# A minibinder along the strand edge of an FeS cluster biogenesis protein

The starting design was a 93-residue minibinder that laid its first strand alongside a strand of the target, a bacterial FeS cluster biogenesis domain-containing protein. All structures and binding effects described here were computed, not measured.

Target sequence: MSFPVVISKTAVPQIRRLLERKGKPGSFLRIGVKGGGCSGLEYLFALEEVAREGDFVWELDGVVIRLDPKSAKFLDGAALVYTGNLMGGGFAFENPNAERSCGCGTSFTPKRAG

Starting binder sequence: DHRVSRRQFDAFVRALVAAVAAAIRAGRSDSELLRIVRRHARRFARRHGVSYQIIEFDDDDDVDVRFPQREGRFGRGIRILFREARRELRRRQ

Predicted complex (target, then binder):
Amino acid sequence: MSFPVVISKTAVPQIRRLLERKGKPGSFLRIGVKGGGCSGLEYLFALEEVAREGDFVWELDGVVIRLDPKSAKFLDGAALVYTGNLMGGGFAFENPNAERSCGCGTSFTPKRAG
Amino acid sequence: DHRVSRRQFDAFVRALVAAVAAAIRAGRSDSELLRIVRRHARRFARRHGVSYQIIEFDDDDDVDVRFPQREGRFGRGIRILFREARRELRRRQ
């Protein structure tokens, strides 16, 4: 039912700008976890026009974001923000309850309820 | 600790920008530029004991790298738009 990632007020205008600059009618933003290691997670953002089965969908005022179920497991409870307005403003995922990752592999360990 | 200071971040930015510029002048592809960015970010994170986030955009034309400002928050970042960087370097010869 609910989208696993909080889409912050700071991110929405920037996503709209991306869609307006690079998108086509019907484009949405796909967010996903590409991989990573002991030191961090690596994400892939893409403008797409075709939904995938099982996508989580977030929508507000014509801005559509989709997240595949596998990536959702890594991002559950995170917030997508847009930080900074200096020479390097950009997107980030923030998850204040995330546990530290360790080991040689997928670096992010999702927080467990409870 | 595992936060990145402004001074550490500025040094990272200078080194990364220099490496990307050199690679562009050497005729490297966007995929090769992405590998350079990933390598620099991962090495910096290991060296300073911090985590990182990399957000790649599917068209290989830009990448965003961030490091933690405090636990759970990734506020120090740089975004490189490869097409813009190539254009800028051609303009300067």

Backbone hydrogen bonds joined the binder's stretch from Tyr52 to Asp58 with the target's from Ser39 to Phe45. On one face, binder Gln53, Ile55 and Phe57 met a largely aromatic patch of target Leu18, Tyr43, Phe45, Phe91 and Phe93. On the other, binder Ile54, Glu56 and the second helix faced target Lys34 and Glu42. The binder's second strand reached the target backbone around Phe91.

## The paired strands and their flanks

In trial 1, the F57L+R66N variant showed greatly reduced predicted binding. Binder Phe57 had rested against target Leu18, Phe45 and Phe91, while binder Arg66, on the second strand, hydrogen-bonded to target Thr83 and the backbone of Gly90 and Phe91. Both changes shortened a contacting side chain, but the variant could not be placed reliably, and neither could be blamed alone. The start remained the working design.

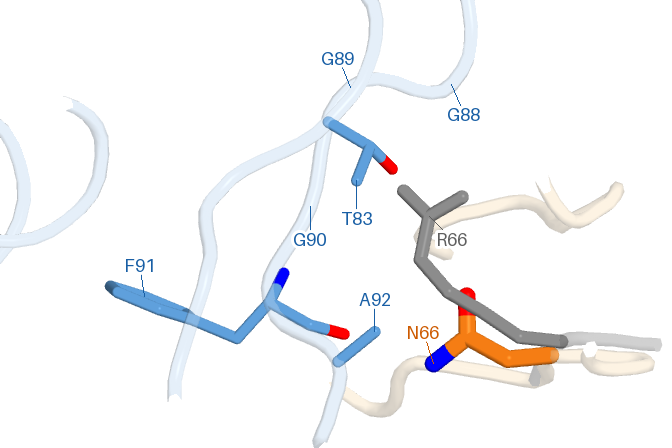
R66N laid onto the earlier pose, with the old side chain gray, the new one orange and target residues, including Thr83, Gly90 and Phe91, blue. Only one of the repeated predictions is pictured each time, with dashes for its possible hydrogen bonds; only those that persist from model to model count as bonds in the text.

Owing to Q53E+R66E, the modelled complex weakened sharply in trial 2 and had no dependable pose. Binder Gln53 had lain against target Tyr43 and Phe93 and bonded to the Phe93 backbone. A glutamate at binder position 66 cannot donate hydrogen bonds as arginine does, which may have mattered, as may the new charge beside the aromatic patch.

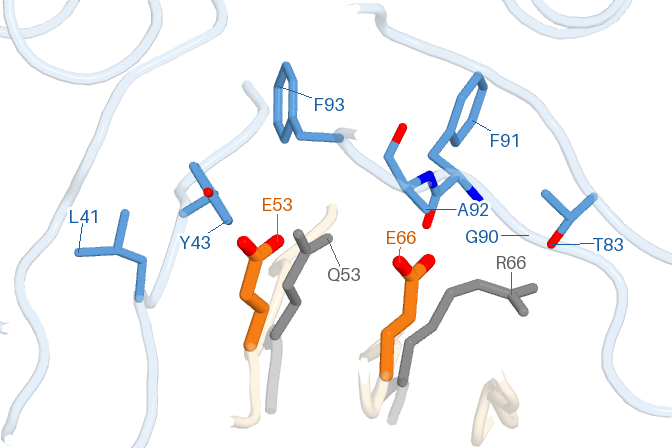
Q53E and R66E overlaid on the earlier pose, near target Tyr43, Thr83, Phe91 and Phe93.

One would expect the R46Y+R79Q variant of trial 3 to bind far more weakly than the working design. Binder Arg46, in the second helix, had only grazed target Ser39, and binder Arg79, in the third strand, target Gly88 and Gly89. Such light contacts did not explain why the binder's placement became uncertain.

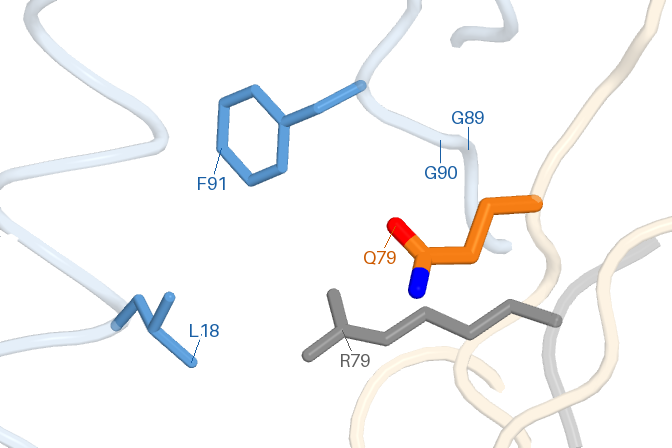
R79Q with target Leu18, Gly89, Gly90 and Phe91.

In trial 4, E56I+D58E improved predicted affinity. Binder Glu56 had formed a salt bridge with target Lys34 but also sat near the like charge of target Glu42. Isoleucine kept the backbone bonds to target Tyr43 and Phe45 and packed against Lys34 and Leu44. A neutral, β-branched residue suits a strand and plausibly relieved the repulsion.

In the adjoining loop, binder Glu58 held on to target Phe45 and Ala46 but gave up Leu44. Elsewhere, binder Arg38 settled against target Glu42 as binder Tyr52 left it, and binder Asp59 gained a hydrogen bond to the target's Leu47 backbone. Both changes entered the working design, their separate shares unknown.

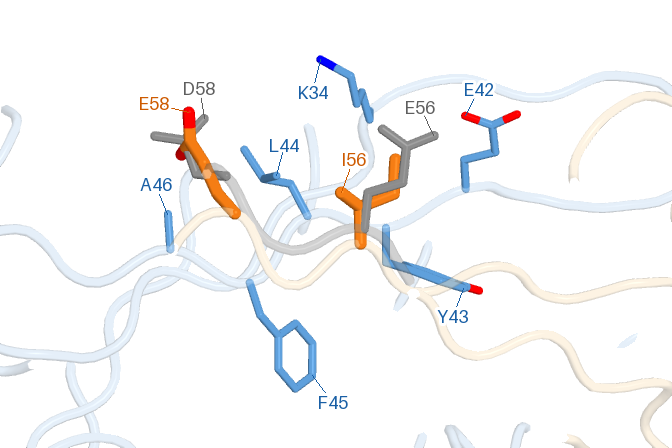
E56I and D58E with target Lys34, Glu42, Leu44, Phe45 and Ala46.

With R38N+I54R, in trial 5, the interaction was predicted to be strongly disfavoured, and no clear binding mode emerged. Binder Arg38 had reached from the second helix to form a salt bridge with target Glu42. Binder Ile54 had packed against that same glutamate while pairing with the backbone of target Leu41 and Tyr43. An arginine on the strand apparently could not stand in for that arrangement.

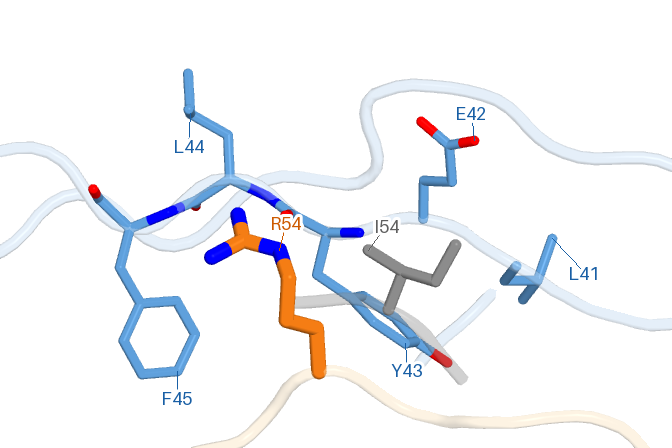
I54R overlaid on the earlier pose, beside target Leu41, Glu42 and Tyr43.

The G49Q+D59F variant of trial 6 showed much poorer computed binding, again without a settled pose. Binder Asp59 had tied its loop to target Lys22 and Leu47, and a phenylalanine side chain could not reproduce its bond to the Leu47 backbone. Binder Gly49 had no lasting target contact, though replacing a loop glycine can strain a fold.

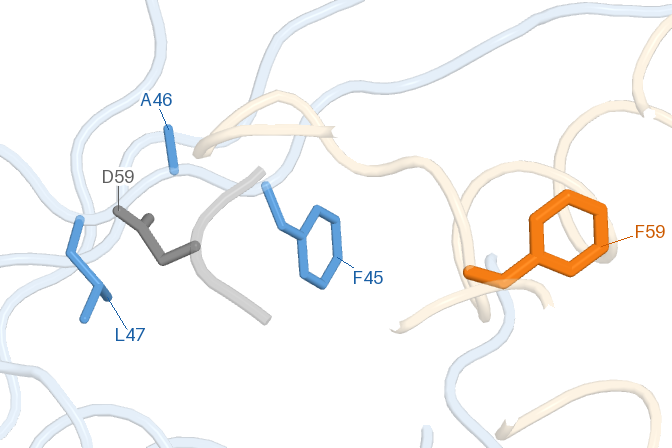
D59F overlaid on the earlier pose, with target Phe45, Ala46 and Leu47.

## The second strand and the ends of the first

Owing to R66N+R70S, the predicted complex strengthened in trial 7. In the working design, binder Arg66 had been bonding to the backbone of target Gly88. Asn66 bonded to the target's Phe91 backbone instead and still touched Ala92, while binder Asp64 gained packing against target Gly90 and its own bond to the Phe91 backbone. Binder position 70, in a loop, made no steady contact either way.

A short amide may have let the second strand sit more snugly. R66N had also been part of the poor pair in trial 1, so its effect probably depended on the accompanying residues. Both changes were carried forward.

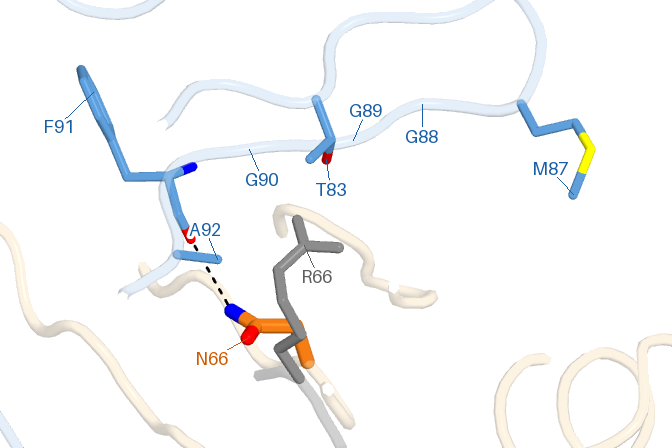
R66N with target Gly88, Gly90, Phe91 and Ala92.

For V50Y+Y52F, in trial 8, one would expect much weaker binding than for the working design. At the head of the first strand, binder Phe52 still lay against target Ser39 and Gly40 and paired with Leu41, but the backbone bond to Ser39 was gone. In the preceding loop, Val50 had brushed target Ser39, whereas Tyr50 found no steady partner. Binder Asp64 also lost its packing against target Gly90, though binder Glu58 gained target Leu44. Fraying at this end of the pairing may have contributed.

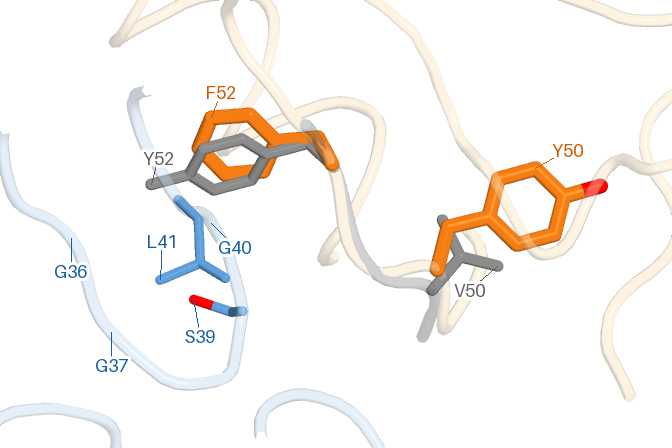
V50Y and Y52F near target Ser39, Gly40 and Leu41.

In trial 9, D64F+R79W severely weakened predicted affinity and left the pose uncertain. Phenylalanine removed the side chain with which binder Asp64 had bonded to the target's Phe91 backbone. Binder Arg79 had only skimmed target Tyr82 and Gly89 to Phe91. Large rings may have been hard to accommodate beside this glycine-rich stretch.

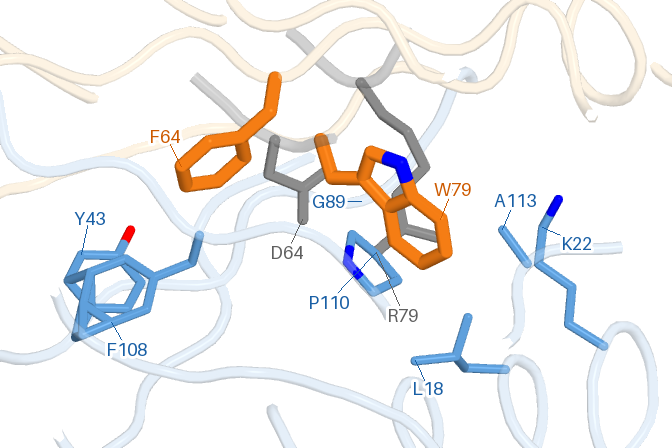
D64F and R79W with target residues including Leu18, Lys22, Tyr43 and Gly89.

With R6D+Q53E, in trial 10, the modelled interaction was disfavoured. Binder Arg6, in the first helix, had leaned on target Met87, a contact that aspartate did not keep. Binder Glu53 retained target Tyr43 and the bond to the Phe93 backbone but no longer packed against Phe93. Either loss of packing could have accounted for the decline.

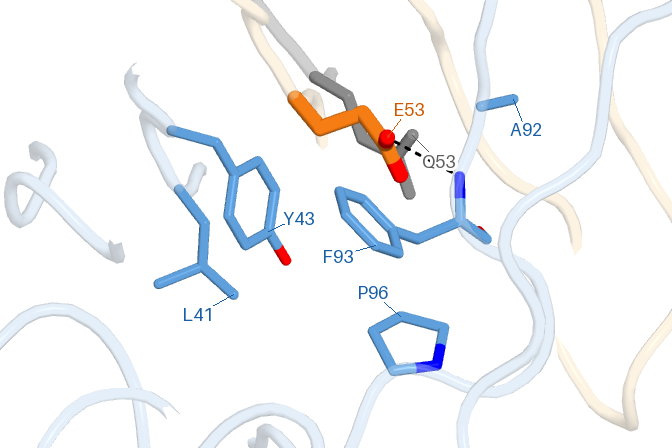
Q53E with target Tyr43, Ala92 and Phe93.

The E58K+D64F variant showed reduced predicted binding in trial 11. Binder Lys58 made the same contacts as the glutamate, and binder Phe64 lay against target Gly90 and Phe91 without the aspartate's hydrogen bond. The binder shifted: its Asp59 left target Leu47, its Asn66 lost the bond to target Phe91, and its Arg38 approached the like charge of target Lys34. Added nonpolar contact seemingly did not repay the lost polar ones.

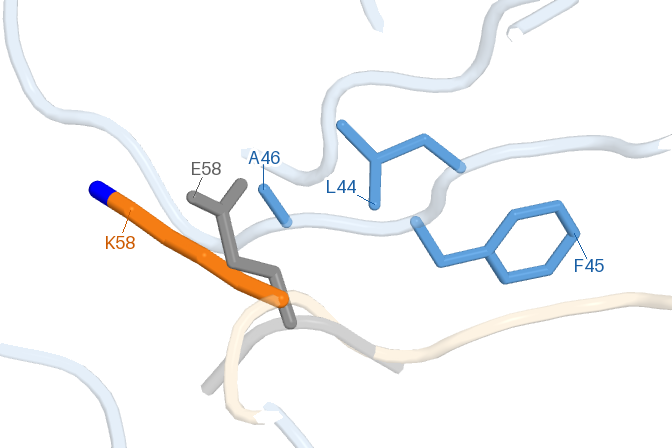
E58K with target Leu44, Phe45 and Ala46.

## The charged face and the aromatic face

Owing to R38M+R42L, the computed complex weakened greatly in trial 12, with no trustworthy pose. Binder Arg38 had been salt-bridged to target Glu42, and binder Arg42, a helical turn away, had touched it lightly. Methionine and leucine offered that carboxylate no countercharge, a likely reason for the loss.

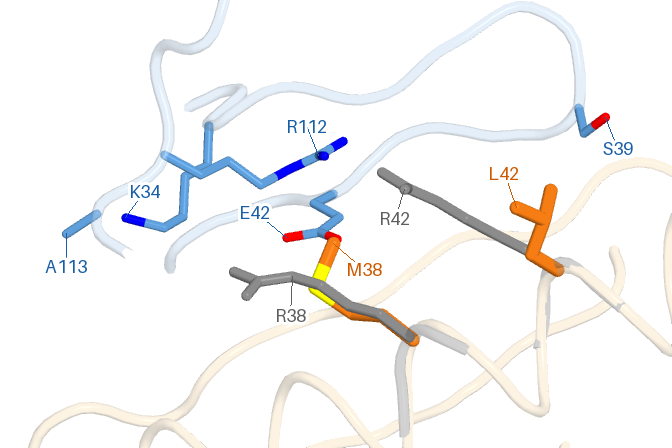
R38M and R42L overlaid on the earlier pose, near target Lys34, Ser39 and Glu42.

One would expect I54W+D64V, in trial 13, to bind far less tightly than the working design. Tryptophan put a bulky ring where binder Ile54 had fitted against target Glu42, and valine could not supply binder Asp64's hydrogen bond to target Phe91. Either might have been costly, but the variant's placement was too uncertain to show new contacts.

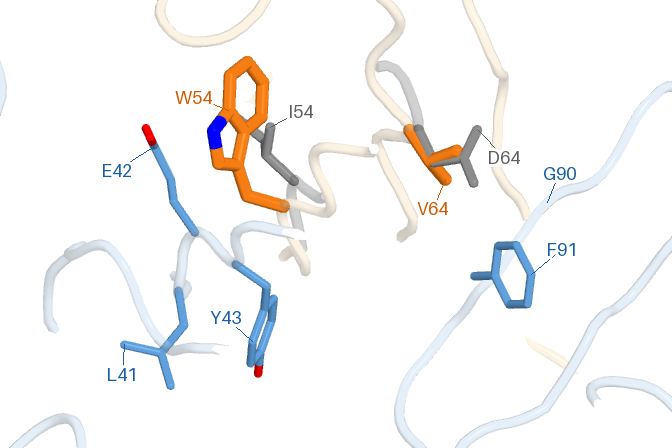
I54W and D64V overlaid on the earlier pose, with target Glu42, Gly90 and Phe91.

In trial 14, Q53Y+R83D lowered predicted affinity. Binder Tyr53 kept the glutamine's contacts with target Tyr43 and Phe93, and Asp83, in the binder's third helix, removed a positive charge near target Lys22, so the local contacts did not explain the result. The pose shifted, however. Binder Arg73 gained a salt bridge to target Glu94, and binder Phe74 met target Val81 and Thr83, while binder Ile54, Asp64 and Asn66 lost contacts with target Glu42, Gly90 and Phe91, respectively. Those losses perhaps outweighed the gains in the loop.

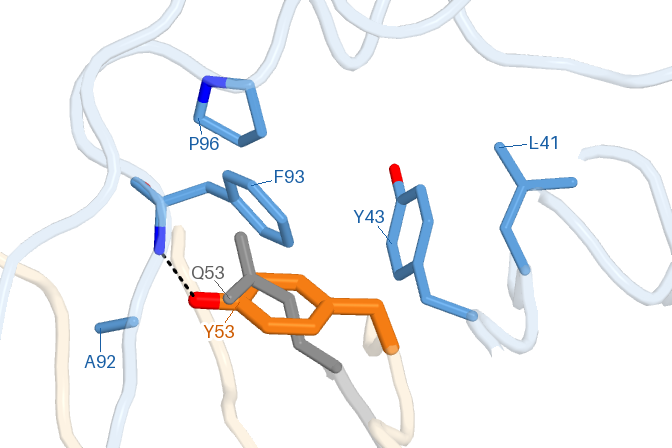
Q53Y with target Tyr43, Phe93 and Pro96.

With I54L+F57D, in trial 15, the interaction was predicted to be heavily disfavoured, and the binder found no definite position. Aspartate would have put a charge where binder Phe57 had covered the nonpolar target residues Leu18, Phe45 and Phe91. That seemed the likelier cause, although leucine also removed the β-branching at binder position 54, beside target Glu42.

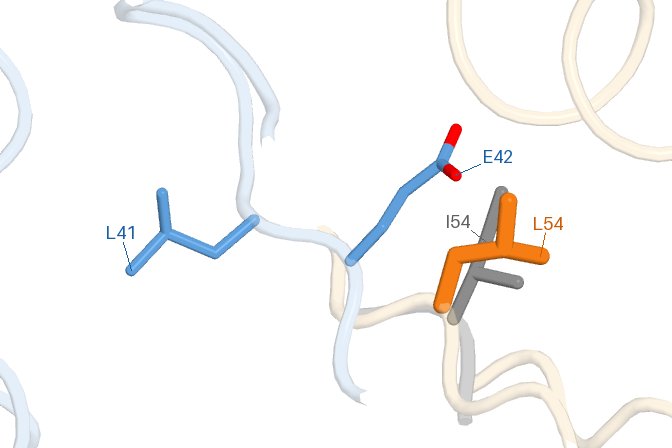
I54L overlaid on the earlier pose, beside target Leu41 and Glu42.

The I56D+E58D variant of trial 16 showed far weaker modelled binding and no reliable pose. Binder position 58, next to target Ala46, merely returned to its starting residue. At binder position 56, the isoleucine that had packed against target Lys34 and Leu44 gave way to a poor strand former, which probably also revived the repulsion from target Glu42.

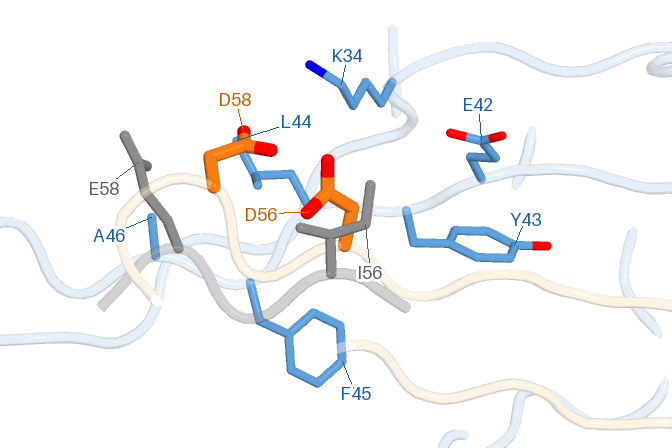
I56D and E58D overlaid on the earlier pose, with target Lys34, Glu42, Leu44 and Ala46.

Owing to H48R+F57L, the predicted complex grew stronger in trial 17. Binder Leu57 stayed against target Phe45 and Phe91 but no longer reached Leu18, and binder position 48, in the second helix, had no steady contact before or after. Binder Phe74 gained packing against target Thr83 and Met87, and binder Asp59 against target Lys22, which lost its salt bridge to binder Asp60.

Leucine preserved the nonpolar character of the site and may have let the binder settle differently, though H48R could also have contributed. Both were kept, so Leu57 and Asn66, which had fared badly together in the starting design, now shared the working design.

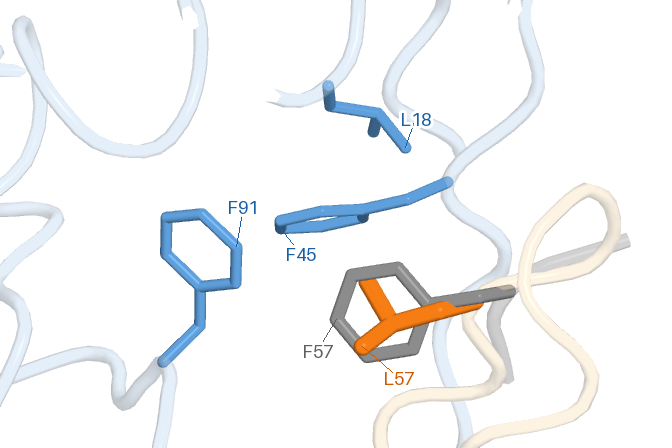
F57L with target Leu18, Phe45 and Phe91.

For I55M+Q69I, in trial 18, one would expect much looser binding than for the working design. Binder Ile55 had nestled among target Tyr43, Phe45, Phe91, Ala92 and Phe93, whereas binder Gln69, in a loop, had no persistent contact. A flexible methionine may have filled that site less well, but the pose was unresolved and an effect of Q69I could not be excluded.

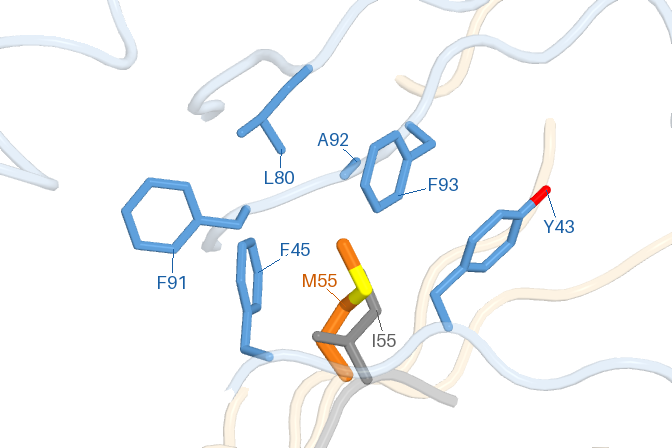
I55M among target Tyr43, Phe45, Phe91 and Phe93.

## The interface as a whole

The best design was that of trial 17, carrying H48R+E56I+F57L+D58E+R66N+R70S. It ranked far above the start, and its interface was predicted with confidence.

Final binder sequence: DHRVSRRQFDAFVRALVAAVAAAIRAGRSDSELLRIVRRHARRFARRRGVSYQIIILEDDDDVDVNFPQSEGRFGRGIRILFREARRELRRRQ

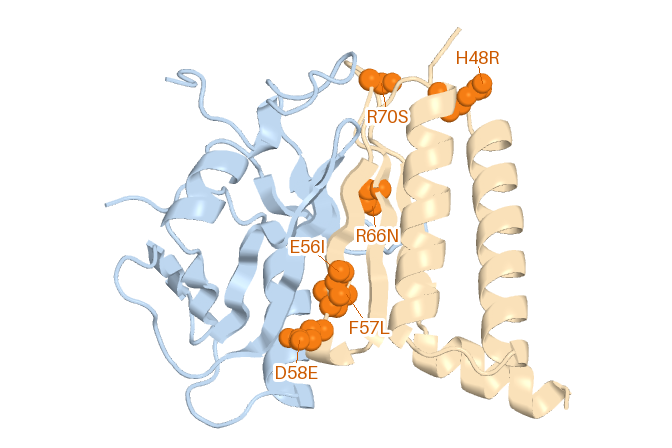
The whole final complex, with the target pale blue, the binder pale orange and side chains that differ from the start as orange spheres.

Because changes came in pairs, the preferences at single positions remained inferences. The predictions favoured a binder strand paired with the target backbone from Ser39 to Phe45, beginning at binder Tyr52. Toward the target's aromatic patch they favoured binder Gln53, Ile55 and a nonpolar residue at 57, where leucine sufficed in the later background. Toward target Lys34, Glu42 and Leu44 they favoured isoleucines at binder positions 54 and 56, with binder Arg38 and Arg42 countering the glutamate. Short polar side chains suited the target's exposed backbone: binder Asp59 at target Leu47, and binder Asp64 and Asn66 at target Phe91.

The predictions went against variants that put acidic residues at binder positions 53, 56 or 57, replaced Ile54 or Ile55 even with other nonpolar residues, removed the arginines facing target Glu42, or exchanged binder Asp59 or Asp64 for side chains unable to hydrogen-bond.